# Designing a minibinder against a Bacillaceae phage protein

The target was a phage protein from Bacillaceae.

Target sequence: MRVLVPKKVAEALDYHKEICKGMSPDTIDMILMSIPFSTVHGHALVLKQFAKQKPTLYLQAIANDYEPIVDIEEEVEQMLTDWLNKKYVDDEKTDVKNFARVVTNHIKQKL

Starting binder sequence: RRRREELEELLEEEEELLEELEEELEEAEEEPDESTLRRVASFFSRLFRIFDEIDAASEGSGGSSETINVLSKIFEKMFSLFLVFKKKIAKNQ

Backbone model:
Amino acid sequence: MRVLVPKKVAEALDYHKEICKGMSPDTIDMILMSIPFSTVHGHALVLKQFAKQKPTLYLQAIANDYEPIVDIEEEVEQMLTDWLNKKYVDDEKTDVKNFARVVTNHIKQKL
Amino acid sequence: RRRREELEELLEEEEELLEELEEELEEAEEEPDESTLRRVASFFSRLFRIFDEIDAASEGSGGSSETINVLSKIFEKMFSLFLVFKKKIAKNQ
Repeated sequence: MRVLVPKKVAEALDYHKEICKGMSPDTIDMILMSIPFSTVHGHALVLKQFAKQKPTLYLQAIANDYEPIVDIEEEVEQMLTDWLNKKYVDDEKTDVKNFARVVTNHIKQKL
Repeated sequence: RRRREELEELLEEEEELLEELEEELEEAEEEPDESTLRRVASFFSRLFRIFDEIDAASEGSGGSSETINVLSKIFEKMFSLFLVFKKKIAKNQ
């Protein structure tokens, strides 16, 4: 069963598993379990903070497979950023209407 | 320094609970219920906070060899509990 974790947590777990590629599963588990007990930075700090906030989910994510929670707000923020960065638009009123439809459909799919 | 000794004493008290949790998980014939999983998670959460406070009290010096030995012993036992936990939740896979 896959455990749903925040996107940044999934990225931090992916990062550490890639660094530990080739190690035994038990060794990888031990490294991940040691992170909350260590002075850490970067991706490891993300995991340490998550372990303190959601210890059950952290333990389950190490024991099982995990995948990122779809963050609709973050996804919409990225969609808006991409839309605002467009350099050419024929008709702004129509473009706004189309963007609203795309965002609305995206949200409906994720619900 | 005195706070560090108090925190280390708390870790030793938590060791007894760690052994009880490990025995409870090993004796369970079925996947542990949510109450048991929450108790294990709460235990790890307390350990995480205690280690942070010990680390802060040590001012990042890495602590004495005595402190390192206590932390290493508890970590080894905590990892043993995690392995039992992992085995029990994997039964449904």

All structures and changes in binding described here were predicted by a computational model, and none was observed experimentally.

## The surface around the target's Phe37

Trial 1 made four mutations in the starting binder: F48I and F51Y in helix 2, and M78P and F79D in helix 3. Phe48 had touched the target's Pro36, Phe37 and Ala51, and Phe51 the target's Phe37. Met78 had met the target's Met33 and Phe37, and Phe79 its Asp29, Met30 and Met33. The variant ranked worse, and the model could not place it reliably. Proline disrupts helices, and an aspartate could repel the target's Asp29, but no single mutation could be blamed.

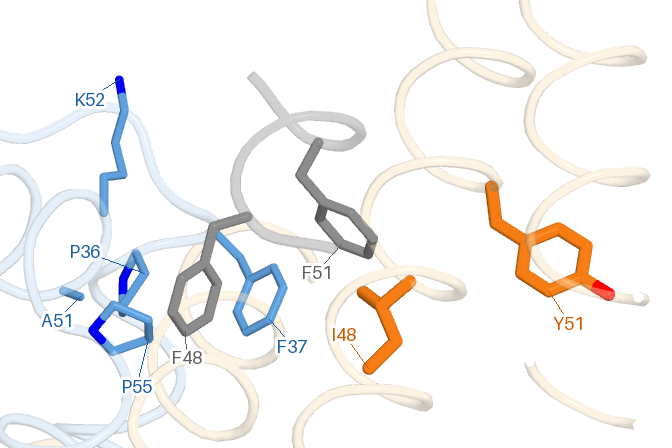
F48I and F51Y near the target's Pro36, Phe37 and Ala51, overlaid on the earlier pose, with old side chains gray, new ones orange and target residues blue. Dashes in these pictures mark polar contacts in a single prediction; the text follows the consensus of the predictions, so the two can differ.

Trial 2 tested F48Q alone, at the position facing the target's Pro36, Phe37 and Ala51. Predicted affinity decreased, and no dependable pose emerged. A polar amide was probably a poor partner for these nonpolar side chains.

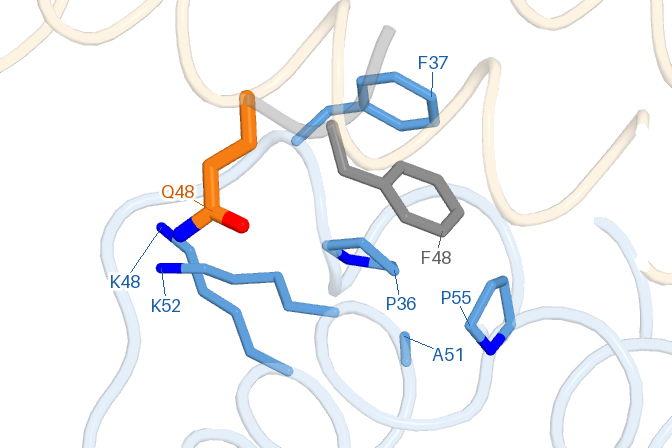
F48Q overlaid on the earlier pose, beside the target's Pro36, Phe37 and Ala51.

Trial 3 combined F48Q with D33T, S45K and F75L. The binder's Asp33 had made no steady contact, Ser45 had touched the target's Pro55, and Phe75 had covered its Met30, Met33, Ser34 and Phe37. The modelled interaction got weaker, with the binder's placement uncertain. Since F48Q had been unfavorable alone, this said little about the other mutations.

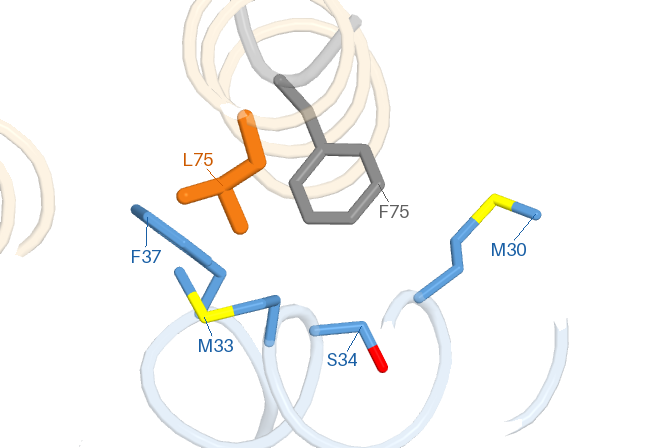
F75L overlaid on the earlier pose, near the target's Met30, Met33, Ser34 and Phe37.

Trial 4 introduced F48Y, F51Y, F75N and K86S. All three phenylalanines had touched the target's Phe37, while Lys86 had formed a salt bridge with its Asp29 and touched its Ala63. This variant was less likely to bind, by the model, and had no trustworthy pose. Adding polar groups to a nonpolar patch and removing a charge pair could both have contributed.

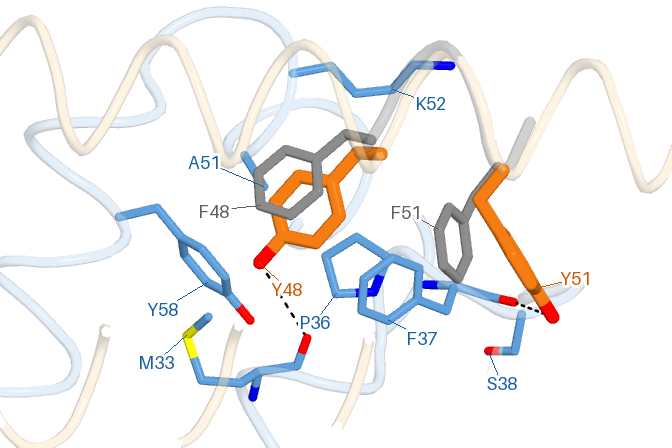
F48Y and F51Y near the target's Pro36, Phe37 and Ala51.

Trial 5 made F75Y, adding a hydroxyl to the ring that lay over the target's Met30, Met33, Ser34 and Phe37. It ranked about the same, so the starting design remained the incumbent, the best design so far. Tyr75 still touched the target's Ser34 and Phe37 and hydrogen-bonded to the backbone of its Met30, but the binder's Met78 and Phe79 lost contact with the target's Met33. The new bond may simply have offset the lost packing.

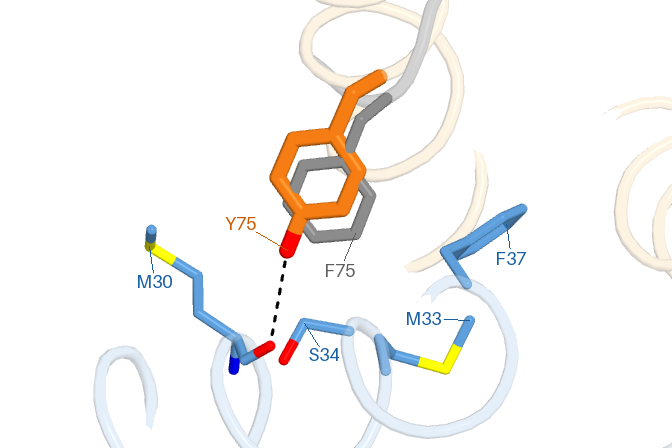
F75Y with the target's Met30, Met33, Ser34 and Phe37.

## Helix 3 along the target's Asp29 and Met33

In trial 6, K86A replaced the lysine that paired with the target's Asp29 and touched its Ala63. The variant was predicted to bind more weakly and could not be positioned with confidence. Alanine has neither the charge nor the reach of lysine, so the missing salt bridge was a likely cause.

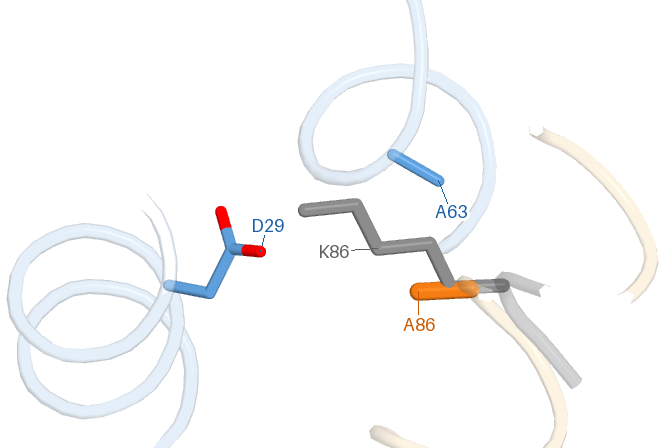
K86A beside the target's Asp29 and Ala63.

Trial 7 applied F79L to the ring resting against the target's Asp29, Met30 and Met33. Predicted affinity decreased, and the model settled on no reliable arrangement. Leucine is also hydrophobic, which suggested that size or shape mattered. Methionine side chains often nestle against flat aromatic rings.

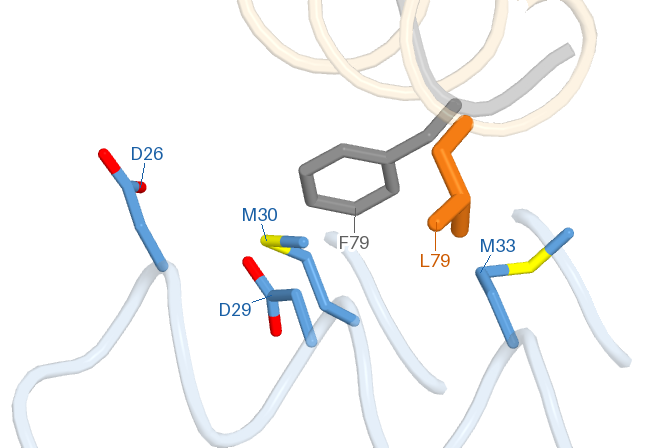
F79L near the target's Asp29, Met30 and Met33.

Trial 8 made F82S, where the binder's phenylalanine had reached the target's Asp29, Met33, Leu59, Ile62 and Ala63. The design ranked worse, and its pose was uncertain. A small polar serine presumably left this largely nonpolar site unfilled.

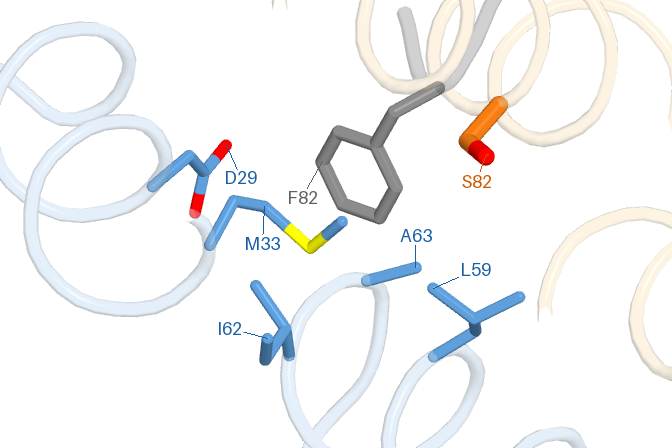
F82S overlaid on the earlier pose, among the target's Met33, Leu59, Ile62 and Ala63.

Trial 9 tried F82M in the same site, between the target's Met33, Leu59 and Ile62. The modelled interaction weakened, again without a dependable pose. Taken with the serine result, this suggested that the site favored a broad, rigid ring over even a flexible hydrophobic chain.

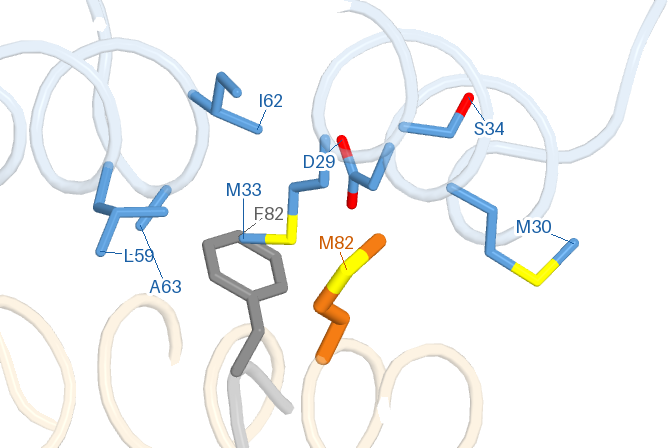
F82M among the target's Met33, Leu59, Ile62 and Ala63.

Trial 10 made M78A, shortening a side chain that had touched the target's Met33 and Phe37. Predicted affinity increased greatly, and the variant became the incumbent. Ala78 only grazed the target's Phe37, so added contact did not explain the gain. Methionine may have crowded the surrounding rings, whereas alanine could leave them room while supporting the helix.

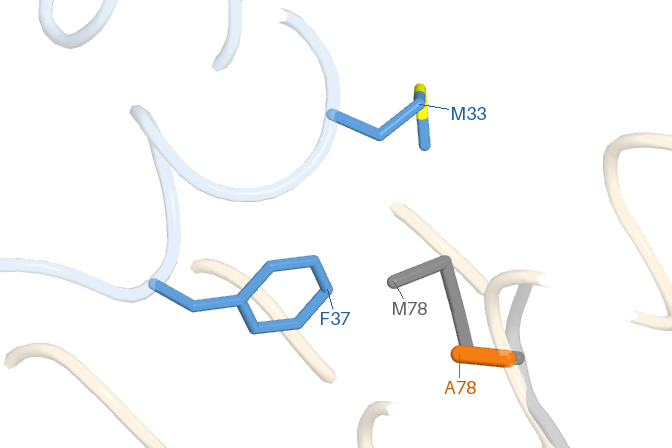
M78A facing the target's Met33 and Phe37.

## Helix 1 and the binding face

Trial 11 placed L18E in helix 1 of the new incumbent, where Leu18 had no steady target contact. It ranked worse. Glu18 made no steady contact either, but the interface shifted. The binder's Leu37 gained the target's Gln60, and Phe44 gained its Pro36 and Phe37. Meanwhile the binder's Asp52 lost a salt bridge to the target's Lys48, Asp55 a hydrogen bond to its Thr39, and Phe85 a contact with its Leu59. The new charge may have disturbed how the binder's helices sat together.

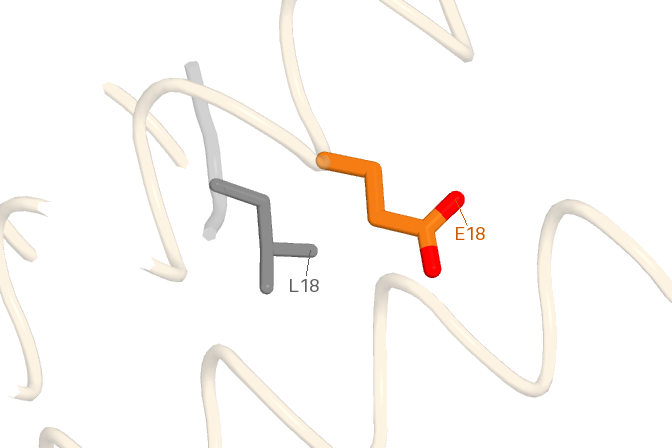
L18E, with the old binder overlaid on the new pose and no target residue near enough to draw.

Trial 12 combined L47T, A78L, F85K and K86R. The binder's Leu47 had touched the target's Phe37, which Ala78 only grazed. Phe85 had touched the target's Leu59, and Lys86 its Ala63 and, through a salt bridge, Asp29. The variant was far less likely to bind, by the model, and could not be placed reliably. Renewed bulk at position 78 and the loss of two hydrophobic side chains were plausible causes, though none was tested alone.

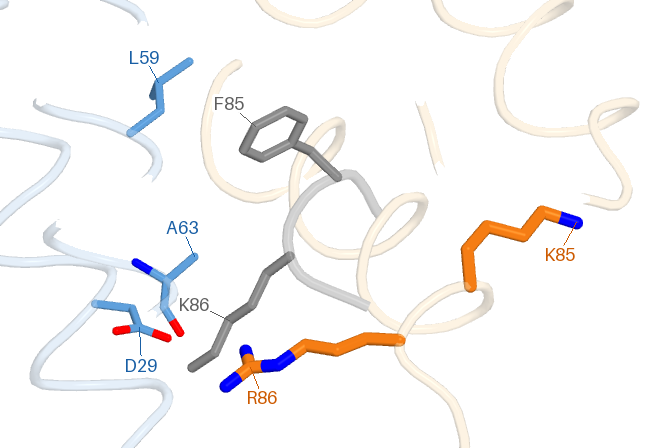
K86R and F85K overlaid on the earlier pose, near the target's Asp29, Leu59 and Ala63.

Trial 13 made F51R, at a binder position that leaned against the target's Phe37. The modelled interaction got much weaker, and no credible pose remained. A long, positively charged side chain was probably hard to accommodate beside this nonpolar patch.

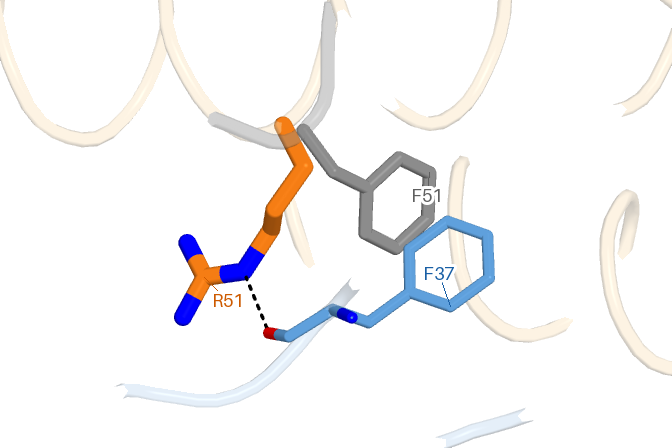
F51R beside the target's Phe37.

Trial 14 brought together E30K, F48L, F75W and F85Y. The binder's Glu30 had no steady contact. Phe48 had touched the target's Pro36, Phe37 and Ala51, Phe75 its Met30, Met33, Ser34 and Phe37, and Phe85 its Leu59. The variant was predicted to bind more tightly and became the incumbent.

Leu48 kept the old partners and added the target's Lys52, Trp75 covered the same residues as before, and Lys30 and Tyr85 made no steady contact. The binder's Leu37 gained the target's Leu59 and Gln60, and Phe44 gained its Phe37. Leucine kept position 48 nonpolar and tryptophan offered a broader ring, either of which might have helped, but the credit belonged to the set.

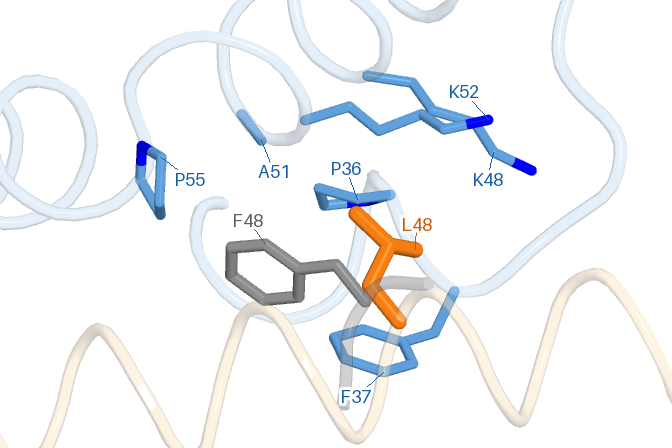
F48L near the target's Pro36, Phe37, Ala51 and Lys52.

## The edges of the interface

In trial 15, V40L lengthened a helix 2 side chain that had only brushed the target's Leu59. Predicted affinity increased, and this variant became the incumbent. Leu40 now rested against that leucine, although the binder's Leu37 and Phe82 lost contact with it, and Lys86 no longer touched the target's Ala63. The extra carbon probably allowed a closer hydrophobic fit.

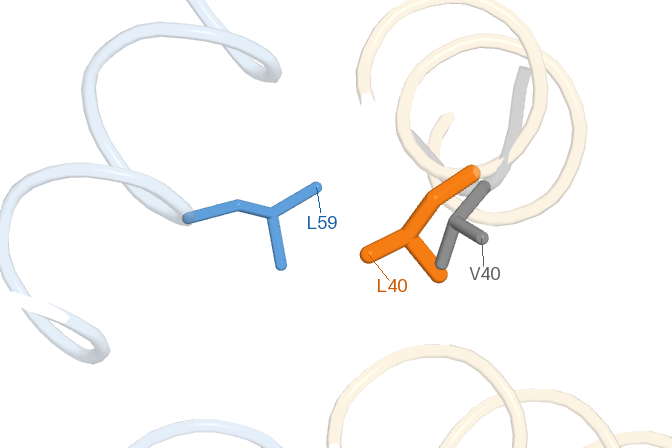
V40L beside the target's Leu59.

Trial 16 made Q93N at the binder's C-terminus, where glutamine had lightly touched the target's Met1 and Asn64. It ranked worse. The shorter Asn93 held no steady contact. The binder's Leu37 and Phe82 regained the target's Leu59, and Asp55 hydrogen-bonded to its Thr39. However, the binder's Leu40, Phe44 and Leu48 lost the target's Leu59, Pro55 and Ala51, respectively. Why so small a change shifted distant contacts was unclear.

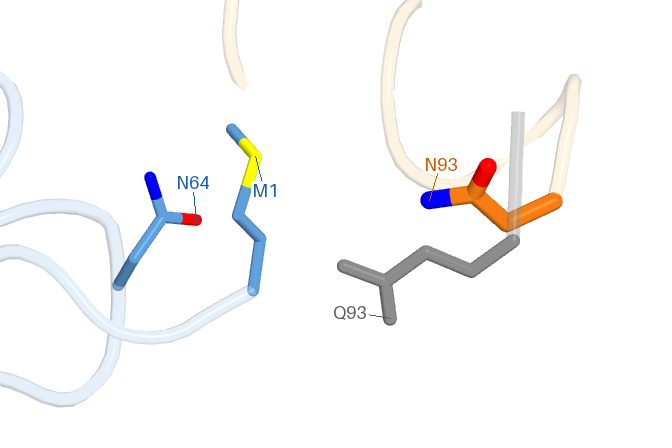
Q93N near the target's Met1 and Asn64.

Trial 17 tested F51S, removing a ring that by then touched the target's Phe37 and Ser38. Predicted affinity was essentially unchanged, and the incumbent stayed. Ser51 still touched the target's Phe37. The ring therefore seemed dispensable, and the earlier arginine result more likely reflected what arginine brought than what was removed.

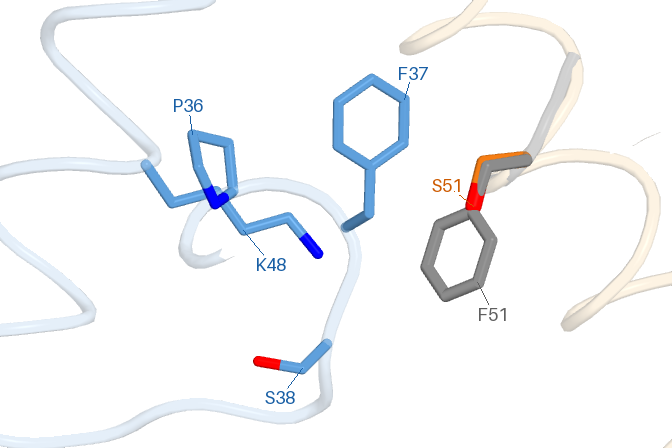
F51S near the target's Phe37 and Ser38.

Trial 18 made A41V in helix 2, where alanine sat against the target's Thr56. The variant was predicted to bind far more weakly. Val41 reached the target's Pro55, Thr56 and Leu59, and the binder's Phe82, Leu83 and Lys86 gained the target's Leu59, Asp26 and Ala63, respectively. Yet the binder's Leu37 lost the target's Thr56, Leu40 lost its Leu59, and Phe82 lost its Asp29. The branched valine probably wedged into a tight spot and displaced its neighbors, despite making more contacts itself.

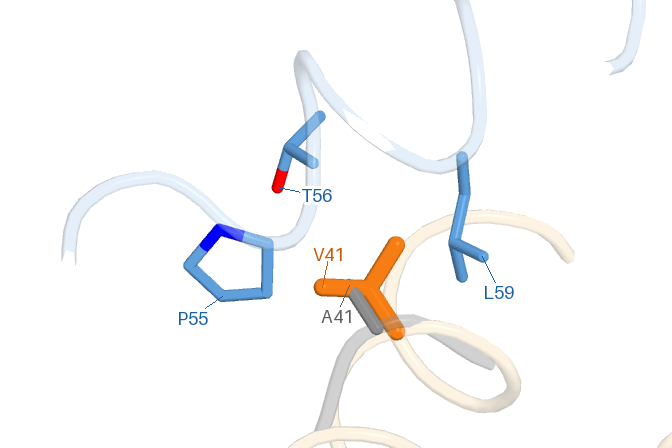
A41V against the target's Pro55, Thr56 and Leu59.

## What this target wants from a binder

The best design overall came from trial 15 and carried E30K, V40L, F48L, F75W, M78A and F85Y. It ranked far better than the start, and its interface was predicted with confidence.

Final binder sequence: RRRREELEELLEEEEELLEELEEELEEAEKEPDESTLRRLASFFSRLLRIFDEIDAASEGSGGSSETINVLSKIWEKAFSLFLVYKKKIAKNQ

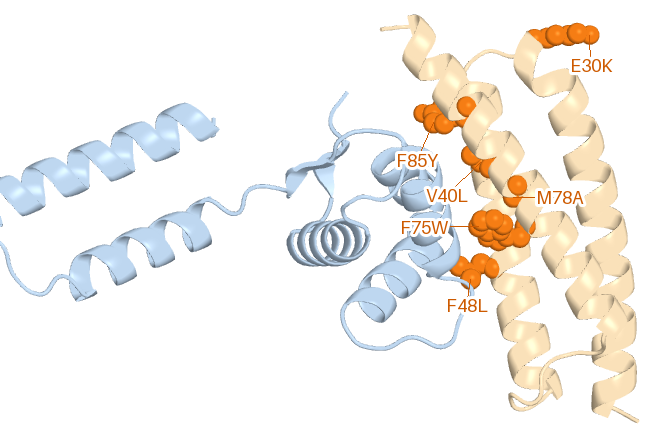
The whole final complex, with the target pale blue, the binder pale orange and side chains that differ from the start as orange spheres.

The predictions favored a hydrophobic face on helices 2 and 3, covering the target's Met33, Phe37 and Leu59. On helix 3, they favored phenylalanine at binder positions 79 and 82, and were compatible with phenylalanine, tyrosine or tryptophan at 75. On helix 2, they favored leucine at 40 and a nonpolar residue, phenylalanine or leucine, at 48. The binder's Phe44 made broad contact, though it was never varied.

Charge pairs flanked this face. The predictions favored keeping the binder's Lys86 opposite the target's Asp29, while the binder's Asp52, also never varied, paired with the target's Lys48 and Lys52.

Small side chains mattered too: alanine was favored over methionine at binder position 78 and over valine at 41, and position 51 tolerated serine. The predictions argued against arginine at 51, glutamine at 48, replacing the rings at 79 or 82, putting glutamate at 18 and shortening Gln93. Overall, they favored side chains sized to their sites over those that merely touched more of the target.